Q: An aspartate on a helix, with aromatic and charged residues around it, marks this site on a tetratricopeptide repeat protein from Fusobacterium. The binder is a nanobody of 124 residues.

Target: MAANYEKMGDYENAAKYYFKVITEENRRDTWIYKKAGAVFKKIGKYVEALDCYKKAKEFNGKNSSKEIDAEIAWLERKMK

Starting nanobody: QVQLVESGGGSVQAGGSLRLSCAASGSISGFEAMAWFRQAPGKGREGVAVIWGSPIYSDAVKGRFTISQDNAKNTLYLQMNSLKPEDTAMYYCAATRRFIFRGYIFKAEKYDYWGQGTQVTVSS

Co-folded model of the target and the binder:
């Protein structure tokens, strides 16, 4: 579902799908929050994107991710 | 499945202090957020303070109230200082396991577990 919306460039509907999945289905994996974060960033919902990337980092545990850290830093600078 | 029970309410003069406790029947370390809400007579339920990773406060209580938790005792606390008559309300402990966005942490409908409430009355 979300992959089709993203493929078509319909990021607003992709965002609605991710909002539903991550708030209703209690997902606890890094991948879904990274995808959600990217989509929220794309549509300018930077607070929501930041929340998603921070959750992705939390589920990544001790594993570092330069991508996740860079996205968090970018979002934090953008919102200052 | 988790039961929340508040205690520590009572009557106090303006300027006084109270400490509320919320005992959980199970582990609180798995909650995405734990919060205190309050409801004054004839008004809607409003968020007071939330632990969502870290403490976050409504503007009405910032600087006067402190939320904290003790994971070993499965207990959430609200230290209420410099109490005012407008703080008079039934205070509720609430929690959720579902992911919650920063903008929704004070939205009561996002919380799945609720206590029965404890009354706080502040006289002038």
């Amino acid at each position: 579902m979300a992959a089709n919306y993203e493929k078509m460039g319909d990021y607003e509907n992709a965002a609605k799908y991710y909002f539903k999945v991550i708030t209703e289905e209690n997902r606890r994996d890094t991948w879904i929050y990274k995808k959600a974060g990217a989509v929220f960033k794309k549509i300018g919902k930077y607070v929501e994107a930041l929340d998603c990337y921070k959750k992705a980092k939390e589920f990544n545990g001790k594993n570092s991710s330069k991508e996740i850290d860079a996205e968090i830093a970018w979002l934090e600078r953008k919102m200052k | 499945q988790v039961q929340l029970v508040e205690s520590g309410g009572g009557s106090v003069q303006a300027g006084g202090s109270l400490r509320l406790s919320c005992a959980a029947s199970g582990s609180i370390s798995g909650f995405e957020a734990m919060a205190w809400f309050r409801q004054a007579p004839g008004k809607g339920r409003e968020g007071v303070a939330v632990i969502w990773g870290s403490p976050i406060y409504s503007d009405a209580v910032k600087g006067r109230f402190t939320i904290s938790q003790d994971n070993a005792k499965n207990t959430l606390y609200l230290q209420m200082n410099s109490l005012k008559p407008e703080d008079t309300a039934m205070y509720y402990c609430a929690a959720t396991r579902r992911f919650i966005f920063r903008g929704y942490i004070f939205k009561a409908e996002k919380y799945d577990y609720w206590g029965q409430g404890t009354q706080v009355t502040v006289s002038s």

How do they meet?

A: Every structure here is computed, and every effect on binding is a prediction rather than a measurement. Numbering is sequential along each chain, not by an antibody scheme.

The aspartate is target D51, touched by binder W52 in CDR2 and hydrogen-bonded to the backbone of binder R102 in CDR3. Also in CDR3, F101 lies among target F19, I22, T23, F40, E48, D51 and C52, while F99 rests against target I22, Y33, D51 and K55. In CDR1, E32 forms a salt bridge with target K55. Each mutant is compared with the reference, the best design up to that point.

Q: What does F101W do in CDR3?

A: Predicted binding is much weaker. The phenylalanine fills a largely hydrophobic pocket around target F19, I22 and F40, whereas the tryptophan mutant cannot be placed reliably. The larger ring may not fit with the loop as it stands.

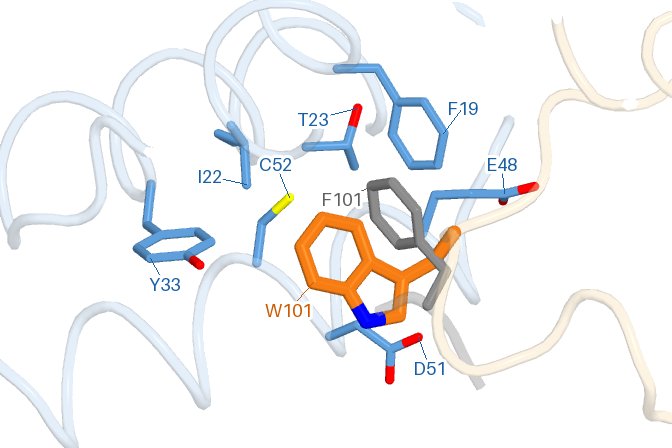
F101W near target F19, I22, T23, Y33, E48, D51 and C52, with the old side chain gray, the new one orange and target residues blue. These views use one predicted model apiece and draw its polar contacts as dashes; the text counts only contacts that most of the models share.

Q: And Y104D, further along CDR3?

A: It brings a large predicted loss. The tyrosine leans on target F19, and the mutant has no dependable binding mode. A short, charged side chain is probably a poor partner for that ring.

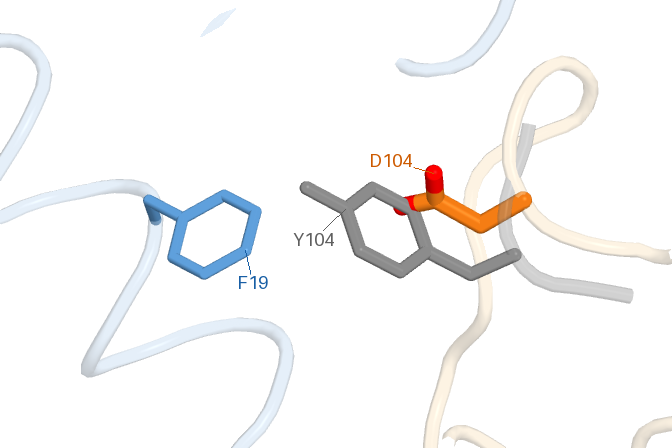
Y104D beside target F19.

Q: How does E32D fare in CDR1?

A: It is computed to be unfavorable. The glutamate pairs with target K55, but with aspartate the complex is uncertain. The charge is the same, so shorter reach may matter in this background.

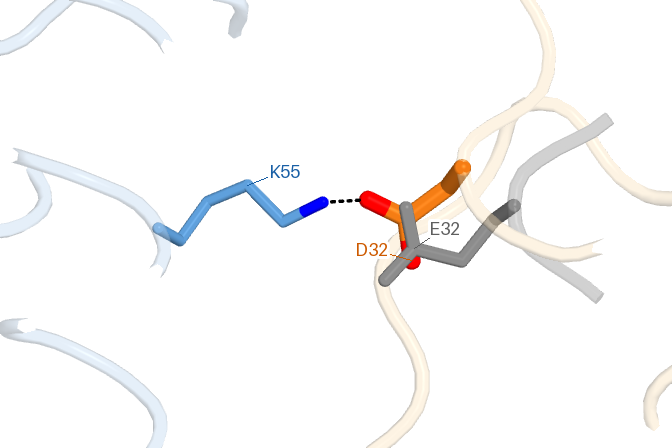
E32D beside target K55.

Q: What about R102S and G103R together in CDR3?

A: Predicted binding is improved, and this mutant becomes the reference. S102 keeps the backbone hydrogen bond to target D51 and adds one through its hydroxyl. R103 forms a salt bridge with target E48, where glycine had no lasting contact. Both suit this acidic stretch of helix, but their contributions cannot be separated here.

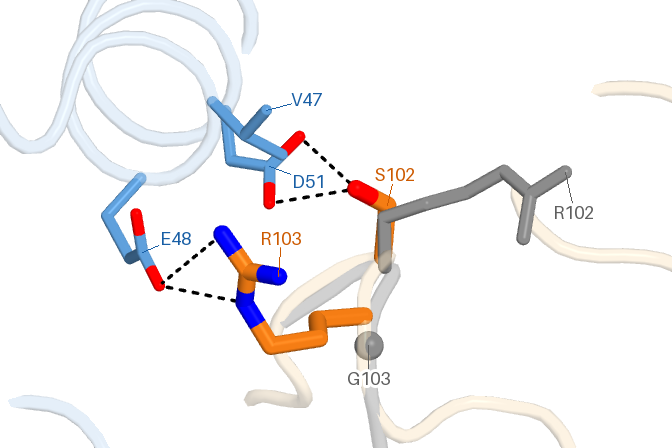
R102S and G103R with target V47, E48 and D51.

Q: What does E32D do on this reference?

A: Predicted binding is essentially unchanged, so E32 stays. The aspartate retains the salt bridge to target K55, adds a backbone hydrogen bond to it and also pairs with target R28. Small shifts elsewhere, including binder F101 leaving target C52, accompany these contacts, with no net benefit.

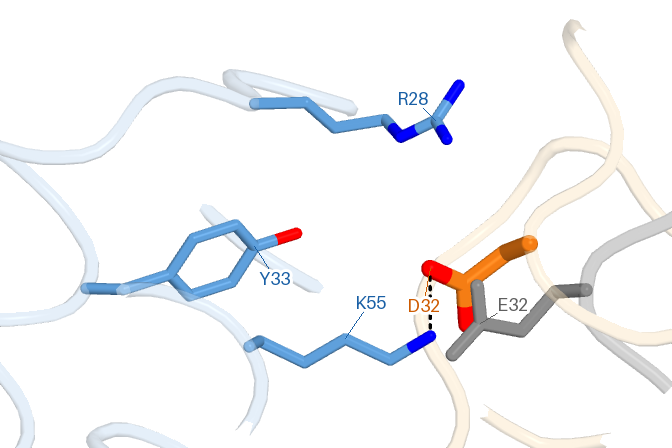
E32D with target R28, Y33 and K55.

Q: And F101W, with S102 and R103 in place?

A: This is a predicted gain, and W101 is kept. The tryptophan holds the phenylalanine's contacts and also reaches target I22, while binder W52 picks up target K54 and K55. Since the same mutation was unfavorable at the start, the changed neighbors presumably let the larger ring settle into the pocket.

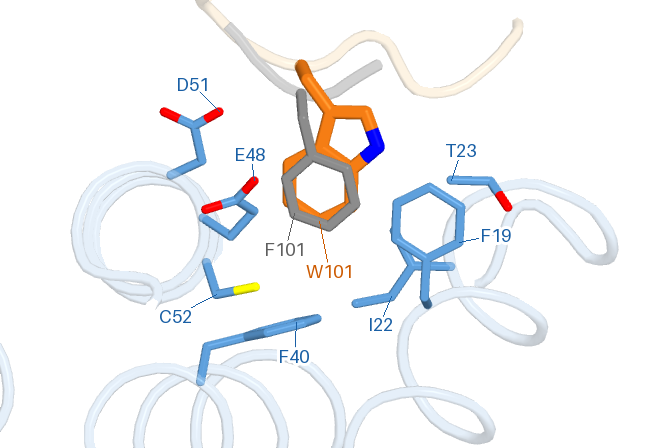
F101W among target F19, I22, T23, F40, E48, D51 and C52.

Q: What happens when E32D is combined with S102R?

A: Predicted binding is reduced, and neither is kept. D32 holds target K55 but loses the glutamate's salt bridge to target R28. R102 keeps only the backbone bond to target D51 and brings a positive charge near target K54. That repulsion is a plausible cause, though the pairing leaves the blame uncertain.

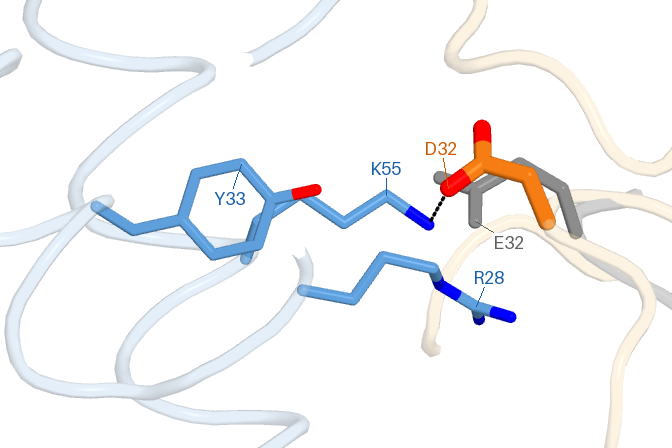
E32D with target R28, Y33 and K55.

Q: What does F99V do in CDR3?

A: It is computed to be favorable and joins the reference. The phenylalanine touches target I22, Y33 and K55, with a backbone bond to target N26; the valine lies against I22, T23 and R28 instead. Binder W101 now hydrogen-bonds to target T23, so the compact side chain may help its neighbor sit better.

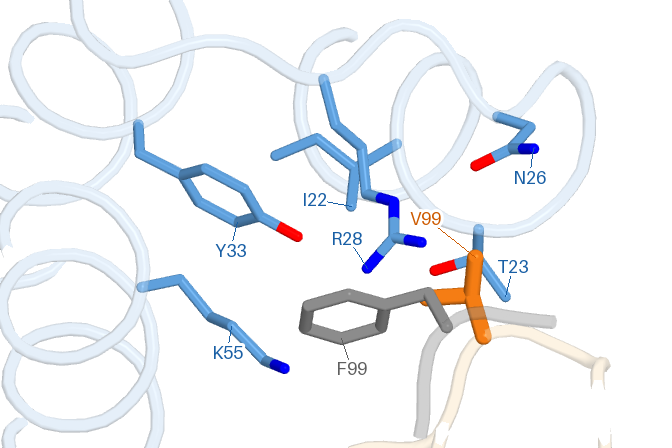
F99V with target I22, T23, N26, R28, Y33 and K55.

Q: How about E32Y in CDR1?

A: Predicted binding is stronger, and Y32 is carried forward. The salt bridges to target R28 and K55 give way to a ring lying against both residues and target F59, plus a hydrogen bond to target Y33. Arginine and lysine have long stems that can suit an aromatic face. Binder G30 and R97 also gain backbone bonds to target R28 and N26, respectively.

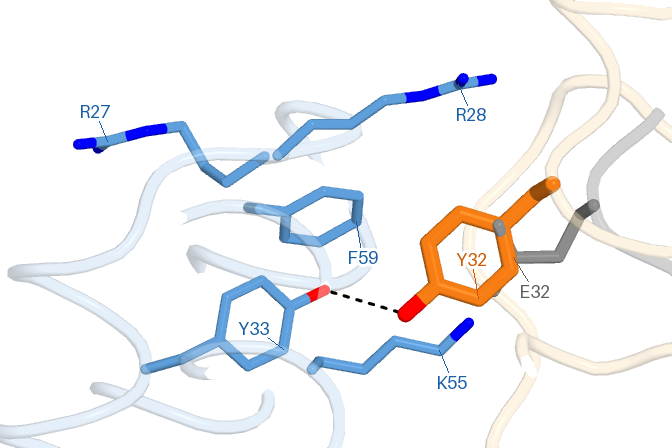
E32Y with target R27, R28, Y33, K55 and F59.

Q: What is the effect of W101H?

A: Predicted binding is far weaker. Tryptophan spans the pocket and bonds to target T23, whereas the histidine mutant has no trustworthy placement. Histidine also offers a ring NH, but is probably too small and polar for this pocket.

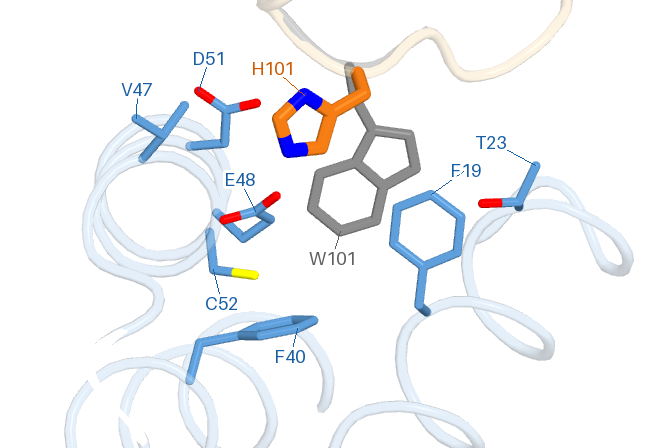
W101H laid onto the reference pose, with target F19, T23, F40, V47, E48, D51 and C52.

Q: And R97Y, near the start of CDR3?

A: The result is a predicted loss. The arginine makes hydrogen bonds involving backbone with target N26 and R28, while the tyrosine only grazes N26. Binder V99 loses its bond to N26, and binder Y32 leaves target F59. A rigid ring seems unable to preserve the network along this target loop.

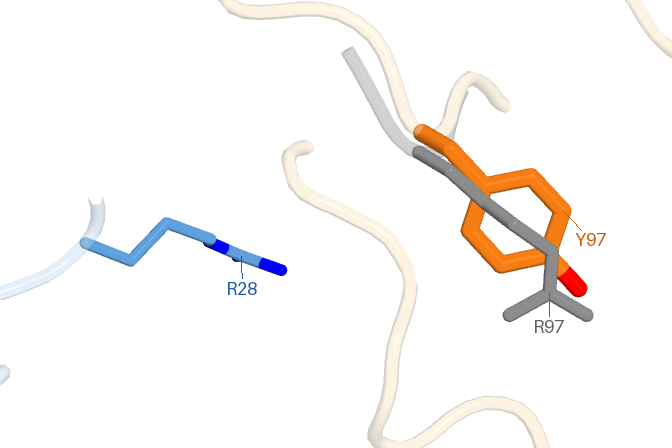
R97Y beside target R28.

Q: What does V99I do?

A: Predicted binding is sharply reduced. Isoleucine touches target I22, T23 and N26 just as valine does, but the backbone bond to N26 disappears, and binder W101 loses target I22, F40 and E48. Size alone is an unlikely explanation, since phenylalanine was accommodated earlier. Isoleucine's particular shape may shift the loop and unseat the tryptophan.

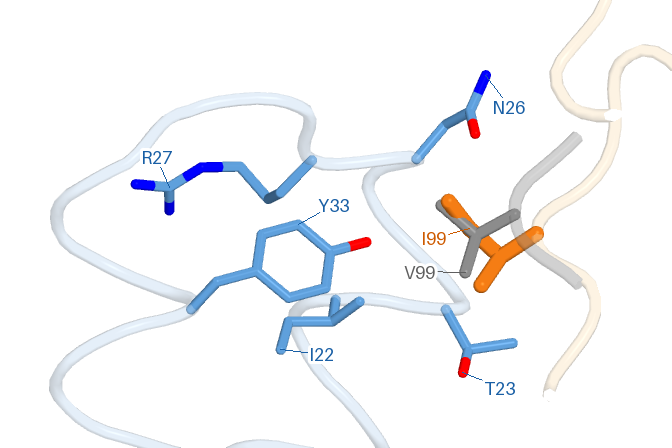
V99I with target I22, T23, N26, R27 and Y33.

Q: What about W101F on the present reference?

A: It is computed to be strongly unfavorable. Phenylalanine keeps target F19, D51 and C52 but loses I22, F40 and E48, and it cannot hydrogen-bond to T23. It reached more of the pocket in the starting design, which suggests that the altered binder now depends on the larger ring.

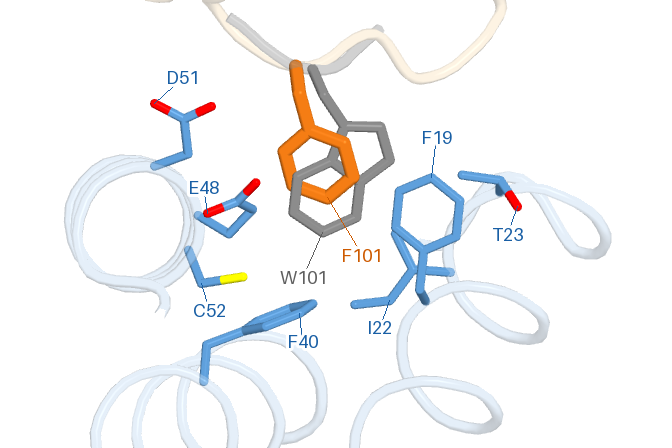
W101F among target F19, I22, T23, F40, E48, D51 and C52.

Q: How does G30N fare in CDR1?

A: Predicted binding stays about the same, and G30 remains. Both residues make a backbone hydrogen bond to target R28, and the added amide finds no partner of its own.

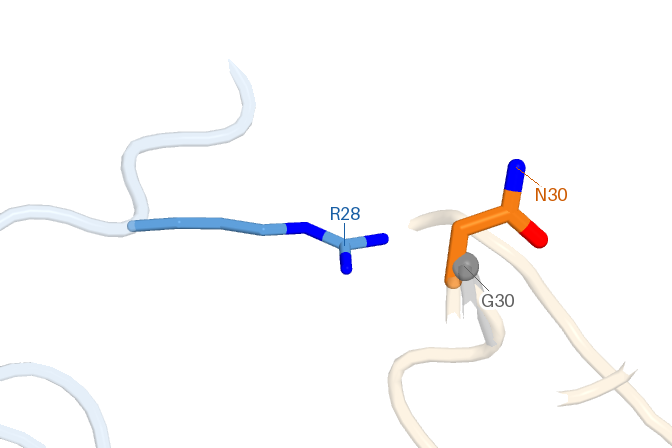
G30N beside target R28.

Q: And S102N in CDR3?

A: A large predicted loss follows. Asparagine touches target D51 but makes neither of serine's hydrogen bonds to it. Binder W101 also loses target F40 and E48, and binder W52 loses target K54. Serine's short hydroxyl side chain probably lets the loop approach the aspartate in a way the amide cannot.

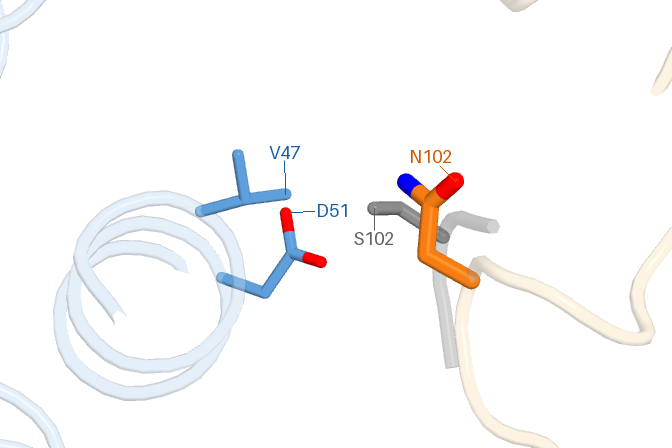
S102N with target V47 and D51.

Q: What does Y32K do?

A: Predicted binding is much weaker. The tyrosine's contacts with target R28, Y33, K55 and F59 give way to an uncertain complex. Lysine removes the ring and would place a positive charge near R28 and K55, a likely mismatch where acidic residues were tolerated.

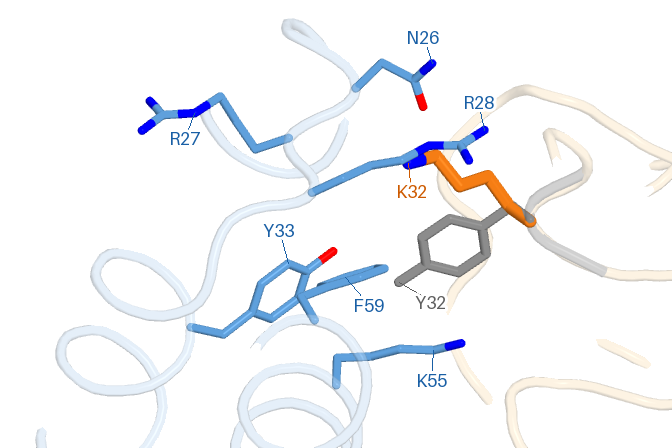
Y32K laid onto the reference pose, with target N26, R27, R28, Y33, K55 and F59.

Q: What about V99R together with W101F?

A: The pair is computed to be highly unfavorable. No reliable arrangement replaces the valine's contacts with target I22, T23 and N26 or the tryptophan's hold on the pocket. W101F alone already gives a large predicted loss, so the arginine's own effect is unknown.

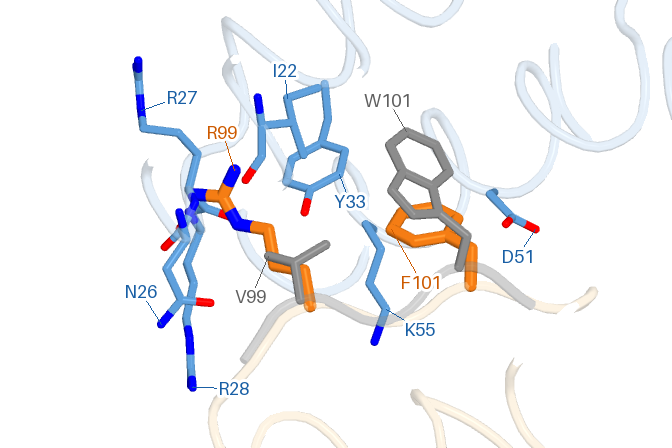
V99R and W101F laid onto the reference pose, with target I22, N26, R27, R28, Y33, D51 and K55.

Q: How does F31K do in CDR1?

A: Predicted binding is greatly reduced. The phenylalanine only brushes target R28, yet the mutant cannot be positioned with confidence. The contacts do not explain this, though the ring may support the shape of CDR1.

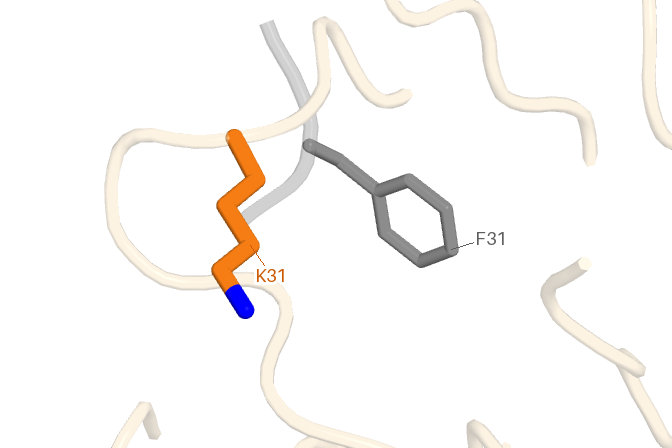
F31K, with no target residue close enough to be drawn.

Q: And R103I in CDR3?

A: It gives a large predicted loss. The arginine's salt bridge to target E48 is replaced by a faint contact with target V47. A branched, uncharged side chain has little to offer the glutamate, which supports a role for the charge pair.

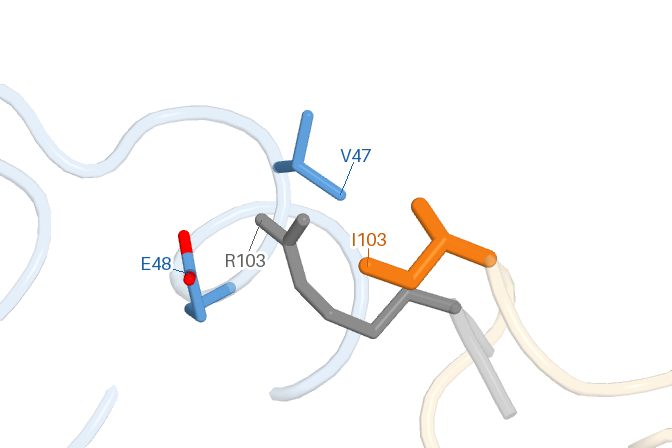
R103I with target V47 and E48.

Q: Which design comes out best overall?

A: The one carrying E32Y, F99V, F101W, R102S and G103R. Its predicted binding is much stronger than the starting nanobody's, and its interface is modelled with confidence.

Final nanobody: QVQLVESGGGSVQAGGSLRLSCAASGSISGFYAMAWFRQAPGKGREGVAVIWGSPIYSDAVKGRFTISQDNAKNTLYLQMNSLKPEDTAMYYCAATRRVIWSRYIFKAEKYDYWGQGTQVTVSS

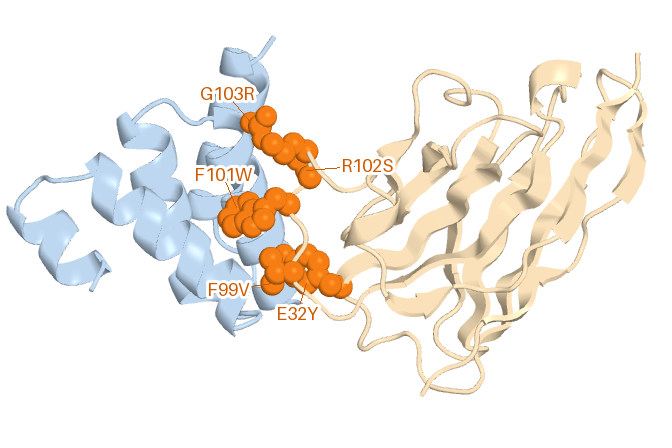
The whole final complex, with the target pale blue, the binder pale orange and the side chains that differ from the start as orange spheres.

Q: What does this target want from a binder?

A: The predictions favor a CDR3 that fills the pocket and pairs with its acidic rim. Binder W101 supplies a large ring among target F19, I22, F40 and C52, with a hydrogen bond to target T23, though its advantage appears only with S102 and R103 present. Position 102 suits a small hydroxyl for target D51, position 103 a long positive side chain for target E48, and position 99 a compact valine beside target I22, T23 and N26.

Around the target loop, they favor tyrosine at binder 32, against target R28, K55 and F59, and arginine at binder 97, bonding to target N26 and R28. Binder W52, never varied, covers target D51, K54 and K55, while binder 30 accepts glycine or asparagine.

The predictions argue against smaller rings at 101 in this finished loop, isoleucine at 99 or 103, asparagine and possibly arginine at 102, tyrosine at 97, and lysine at 31 or 32. Aspartate at 104 is also disfavored, at least in the starting design. Even conservative mutations need to be judged together with their neighbors.